Side-chain substitutions in a minibinder against a Nocardia DUF4286 protein

The site on this DUF4286 domain-containing protein from Nocardia posed a problem of mixed chemistry: nonpolar side chains lay among arginines, a lysine and a glutamate, spread over helix and loops. A binder had to cover greasy surface while accommodating the charges beside it. All structures and outcomes described here were computed by a predictive model, and none was measured.

Target sequence: MQMMVFSTPREGMDDEYNTWYNEVHIPELLQIDGLKSCSRYRAAEMEGQGATHRYLAVYEIDGDPEAVFKQMRENSVSGRSTLSPALDPRATQVTFWEPIQ

Starting minibinder, 82 residues: PGVEDYLGELRRLLERAGRLSPEELRRQVVAIADRMAGAAAGRPVDDVLEAVLDVFDPFPDLSVFYYPVYRELREADMERRR

Computed backbone of the complex, before any changes:
């Protein structure tokens, strides 16, 4: 299963957002058993396409998704998750994807 | 008490957030979220989350505290749908 997070940071805060994401957020998340990897992408300017968000994070979930989500909740509740003010919840969409087959 | 009562409690907490340490604020946010998750049973979770965002809108510096609420409500909804 993949978790795909589409996001646009708060205006003017792209540098802070990317620094936090790469240096703090991903290292914290990858400590969770069952979260194997994260790859990040920026929307490309291509003719005839319109990305709704500026960034994409693709997480590979190789374990039990419910256990991964429970650990994410526990980390958030206990304060072990470090979150950035640059993250805009109204411009963040979390989606989940299963392979066809 | 209903979801609307807990949304009001959350708003009042955020209004006084400057008098609390970040750790104490987080603990109180989580306590409200846990009770709200119980009261939210039978309501679309996305509607409740939208109302939570409305509470945080006047407090952009506190928006990081939205995510414990999101996790609590999302987790409770997933548990009920199982």
């Amino acid at each position: 299963m993949q978790m795909m997070v589409f996001s646009t940071p708060r205006e003017g805060m792209d540098d802070e957002y990317n620094t936090w994401y790469n240096e703090v957020h991903i290292p914290e998340l990858l400590q969770i058993d069952g979260l194997k990897s994260c790859s990040r992408y920026r929307a490309a300017e291509m003719e005839g396409q319109g990305a709704t968000h500026r960034y994409l994070a693709v997480y590979e979930i190789d374990g039990d998704p419910e256990a991964v989500f429970k650990q994410m909740r526990e980390n958030s509740v206990s304060g072990r998750s470090t979150l950035s003010p640059a993250l805009d919840p109204r411009a963040t969409q979390v989606t989940f994807w299963e392979p066809i087959q | 008490p209903g979801v609307e009562d807990y949304l009001g409690e959350l708003r009042r907490l955020l209004e006084r957030a400057g008098r609390l340490s970040p750790e104490e604020l987080r603990r109180q946010v989580v306590a409200i979220a846990d009770r709200m998750a119980g009261a939210a049973a039978g309501r679309p979770v996305d509607d409740v989350l939208e109302a939570v965002l409305d509470v945080f809108d006047p407090f952009p510096d506190l928006s990081v505290f939205y995510y414990p609420v999101y996790r609590e409500l999302r987790e409770a909804d997933m548990e009920r749908r199982r």

The binder's helix 4 ran from the target's L83–P89 loop to the helix carrying F69 and R73. Binder helix 2 met target V77, and the acidic side chains of helix 3 gathered around target R90. Each mutant was compared with the template, meaning the best design up to that point.

E75D, in helix 4, underperformed the starting design in silico. The glutamate had rested against target R73, and with aspartate the complex could not be placed reliably. The shorter side chain may have lacked the reach needed in this setting.

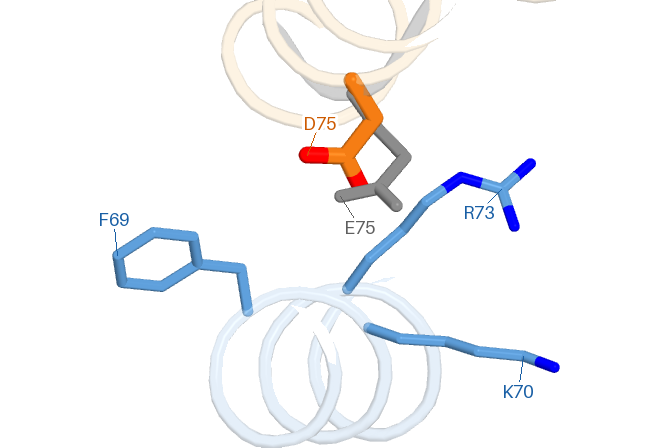
Binder E75D near target F69, K70 and R73, with the old side chain gray, the new one orange and target residues blue. Dashes in these pictures mark polar contacts in a single prediction; the discussion ignores those that don't recur across predictions.

V64T also underperformed. This helix 4 valine had made a nonpolar contact with target L83, whereas the mutant had no dependable binding geometry. Threonine is nearly the same shape, which points to its hydroxyl as the likely liability.

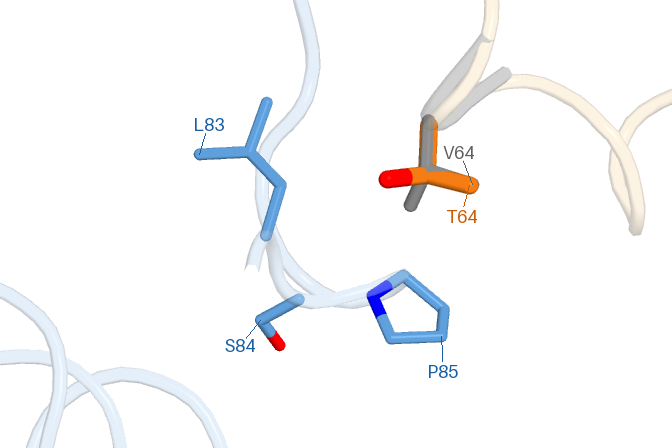
Binder V64T, laid onto the earlier design's pose, with target L83, S84 and P85.

With L53F, in helix 3, the design fell behind the template. Leucine had lain against target P89 and R90. A rigid ring may have been too bulky there, though the mutant's docking was too uncertain to show a clash.

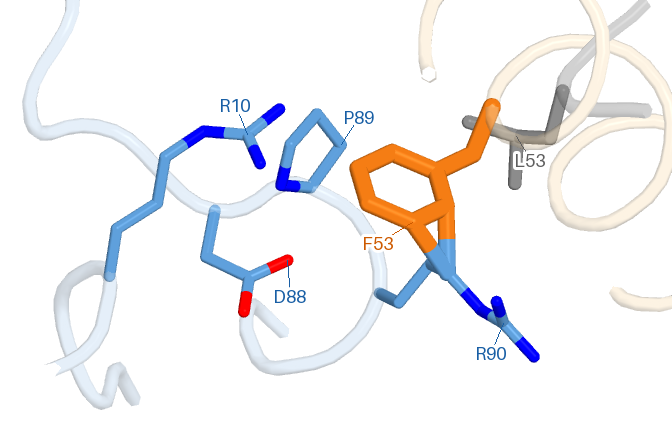
Binder L53F with target R10, D88, P89 and R90.

The P68V mutant underperformed as well. The proline, in helix 4, had only grazed target S76, yet replacing it left no convincing arrangement of the two chains. So faint a contact does not explain the loss.

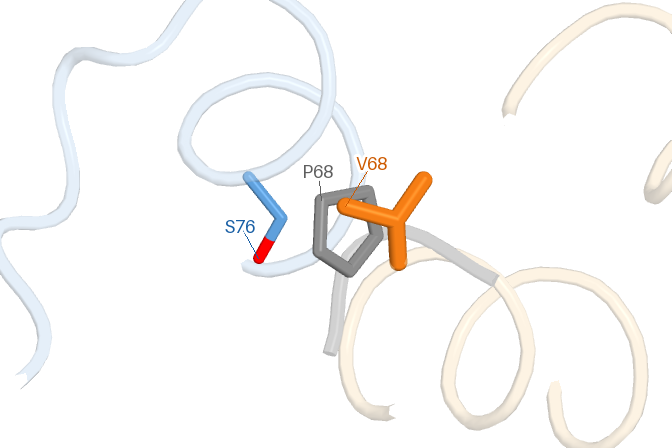
Binder P68V beside target S76.

E72I outperformed the starting design in silico and became the template. On helix 4, the glutamate's salt bridge to target R73 gave way to isoleucine packing against R73 and V77, while binder D34 picked up a salt bridge to R73. The position apparently suited a nonpolar group, and the arginine still had a countercharge.

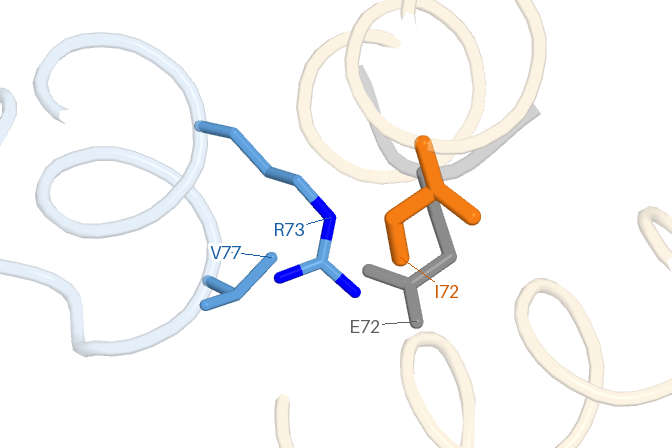
Binder E72I with target R73 and V77.

M78Q underperformed this new template. Methionine, late in helix 4, had leaned on target F69, and the glutamine mutant could not be docked with confidence. An amide is probably a poorer partner than a thioether for that aromatic ring.

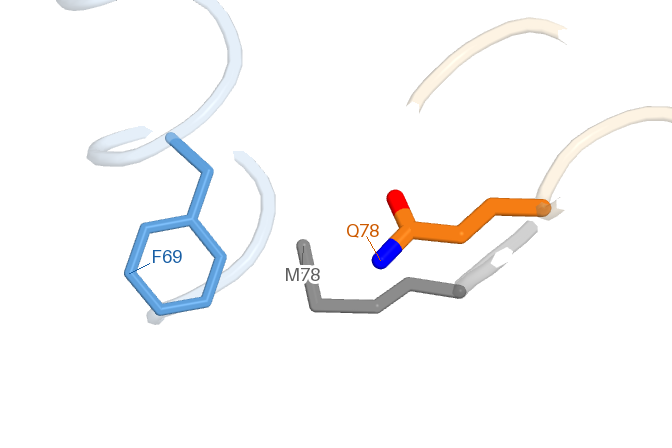
Binder M78Q beside target F69.

V30F underperformed by a wide margin. The helix 2 valine had sat against target V77, and with phenylalanine the binder's placement became unreliable. A plausible reading is that this contact left little room for a larger side chain.

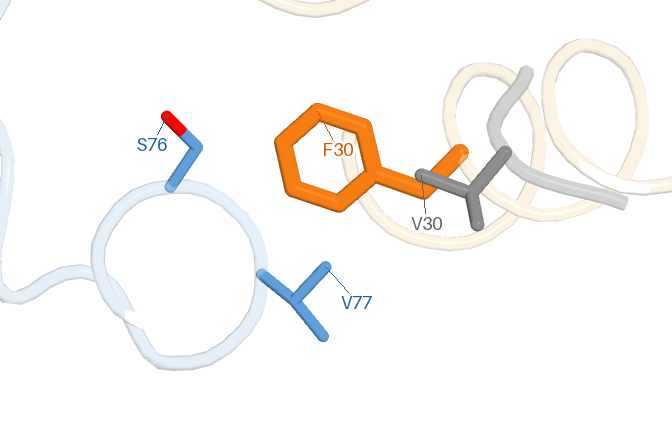
Binder V30F with target S76 and V77.

I72V performed about level with the template, so isoleucine stayed. Valine only brushed target R73 and V77, where isoleucine had packed, and neighboring binder R71 gained contact with target S76. Close packing at position 72 therefore seemed dispensable, and the earlier gain may have owed something to removing the glutamate.

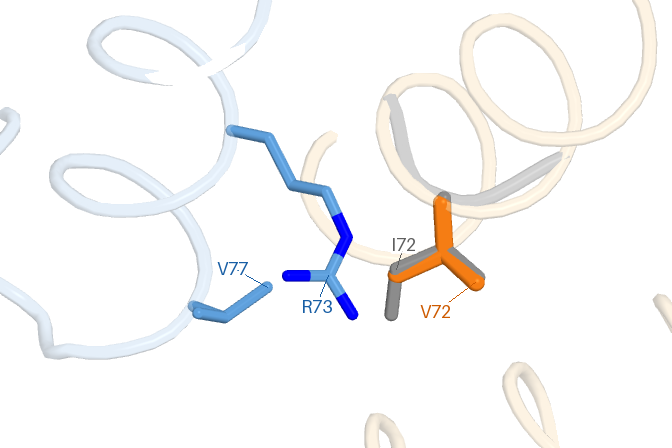
Binder I72V with target R73 and V77.

The V64N substitution underperformed in silico. Asparagine kept valine's contact with target L83 and added a hydrogen bond to the backbone of S84, but binder R26 lost its hydrogen bond to the backbone of target S78. Taken with threonine, this suggested that a polar group beside L83 costs more than it returns.

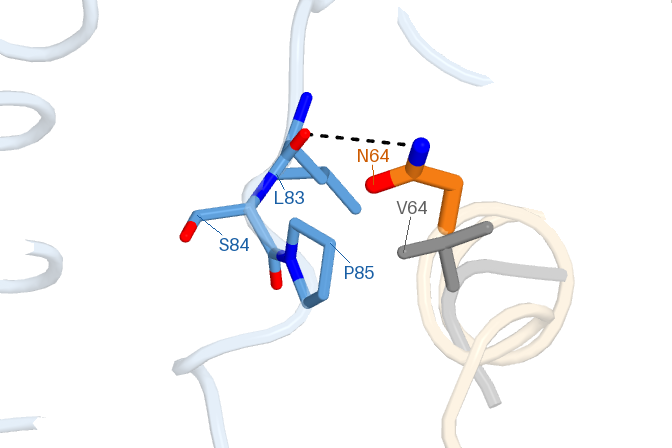
Binder V64N with target L83, S84 and P85.

R71F far outperformed the template and was carried forward alongside E72I. Arginine, in the middle of helix 4, had contacted target M72 and R73; phenylalanine kept these and extended to F69 and S76. The ring probably covered this face of the target helix more fully, and it also removed a positive charge from beside R73.

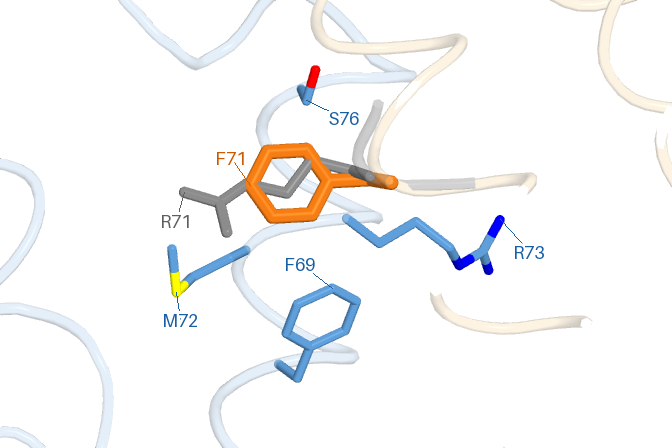
Binder R71F with target F69, M72, R73 and S76.

E75D, now made on the R71F/E72I template, outperformed it and was kept. Here glutamate had packed against target F69, K70 and R73, forming a salt bridge only with R73. Aspartate retained packing on R73 alone but paired with both K70 and R73, so the shorter chain seemingly set its charge better between them. The same substitution had hurt the starting design, so its value depended on the surrounding residues.

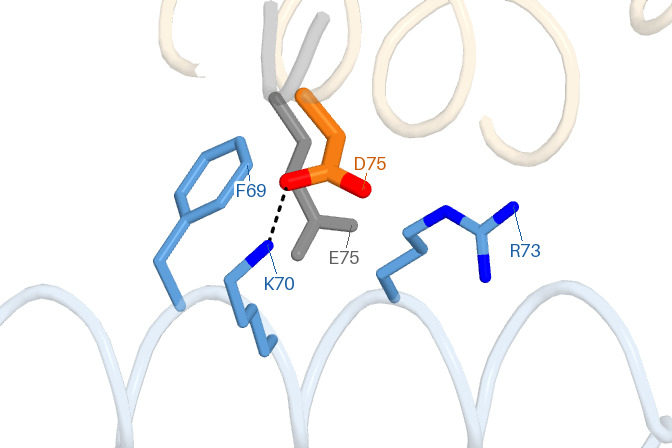
Binder E75D with target F69, K70 and R73.

Y70F underperformed the updated template. The helix 4 tyrosine had lightly touched target F69 and V94, whereas phenylalanine held no consistent contact, although binder L53 gained packing on target P89. The hydroxyl may have helped position the ring, but these marginal contacts explain little.

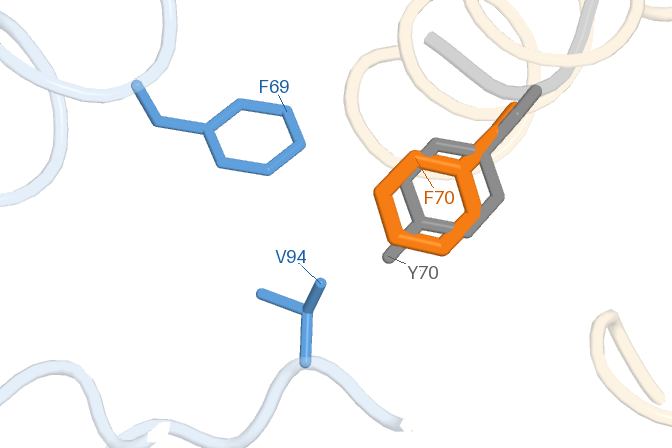
Binder Y70F with target F69 and V94.

L53V fell far short of the template in silico. Valine still touched target R90, as leucine had, but binder E50 lost its salt bridge to that arginine. Leucine may have held R90 where the acids of helix 3 could reach it, and valine also favors helices less. With phenylalanine unfavorable earlier, the position appeared selective for leucine's size and shape.

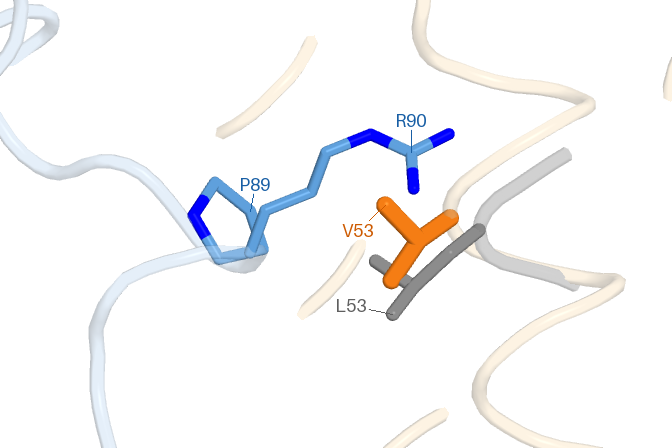
Binder L53V with target P89 and R90.

The Y67F mutant underperformed. Its helix 4 ring still lay on target L83, L87 and P89. Elsewhere, binder D34 even gained a salt bridge to target R73, and binder L53 and Y70 gained packing on target P89 and F69, respectively. The contacts leave the preference for tyrosine unexplained.

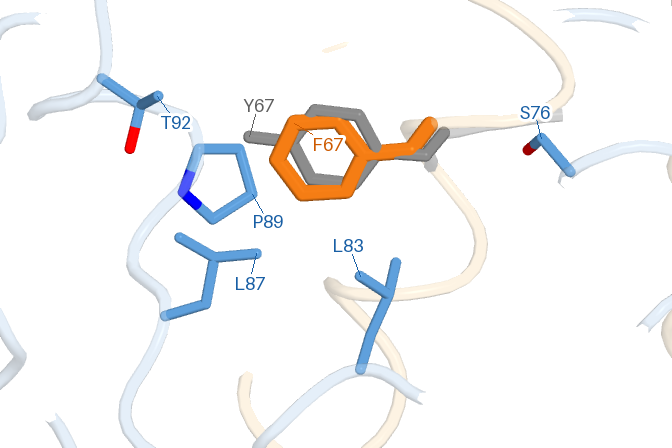
Binder Y67F with target S76, L83, L87, P89 and T92.

E50D roughly matched the template and was not adopted. Aspartate formed the same salt bridge from helix 3 to target R90 as glutamate, suggesting that charge mattered more than length here.

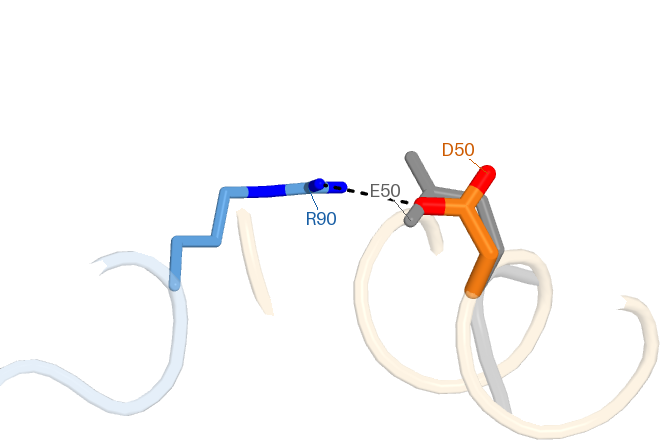
Binder E50D beside target R90.

F71V underperformed heavily in silico. Valine touched only target R73, giving up the ring's contacts with F69, M72 and S76. The disturbance spread along helix 4: binder Y67 came away from target L87 and P89, and binder D75 lost its salt bridge to target K70. New contacts from binder D34, L53 and Y70 to target R73, P89 and V94, respectively, did not compensate. Nonpolar character alone seemed insufficient, and the large ring probably helped seat the whole helix.

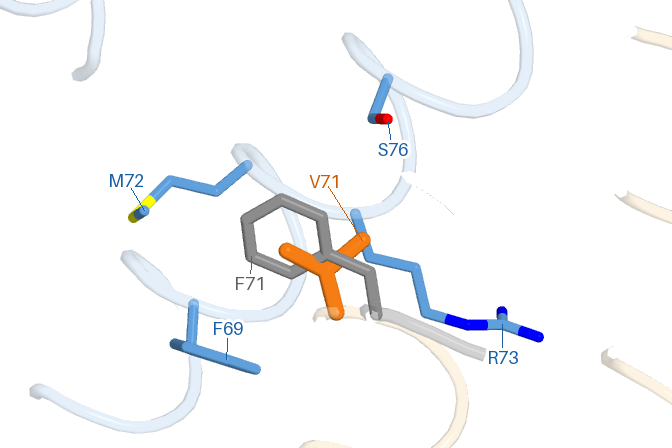
Binder F71V with target F69, M72, R73 and S76.

The best design overall was R71F/E72I/E75D, which far outperformed the start in silico and had a confidently predicted interface.

Its sequence: PGVEDYLGELRRLLERAGRLSPEELRRQVVAIADRMAGAAAGRPVDDVLEAVLDVFDPFPDLSVFYYPVYFILRDADMERRR

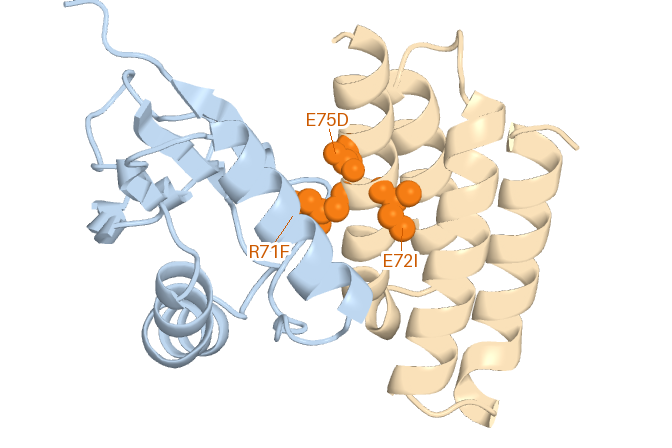
The whole final complex, with the target pale blue, the binder pale orange and the side chains that differ from the start as orange spheres.

Against the target's helix, the predictions favored a nonpolar center with charge pairs alongside. Binder position 71 did much better with phenylalanine than with arginine or valine, and position 72 accepted isoleucine or valine near target V77. Binder V30 and M78 supplied further nonpolar contacts with target V77 and F69. With F71 and I72 in place, aspartate was preferred at 75, bridging target K70 and R73. Binder E79 and R82 paired with target K70 and E66, though neither was varied.

Against the target's loops, the predictions favored binder valine at 64 on target L83, tyrosine at 67 across target L83, L87 and P89, and leucine at 53 on target R90. Binder acids at 50, 54 and 57 surrounded that arginine, and either length served at 50. By the same predictions, the changes to avoid in the binder were aromatic bulk at 30 or 53, valine at 53 or 71, polar groups at 64 or 78, valine in place of P68, and removal of the hydroxyl from Y67 or Y70.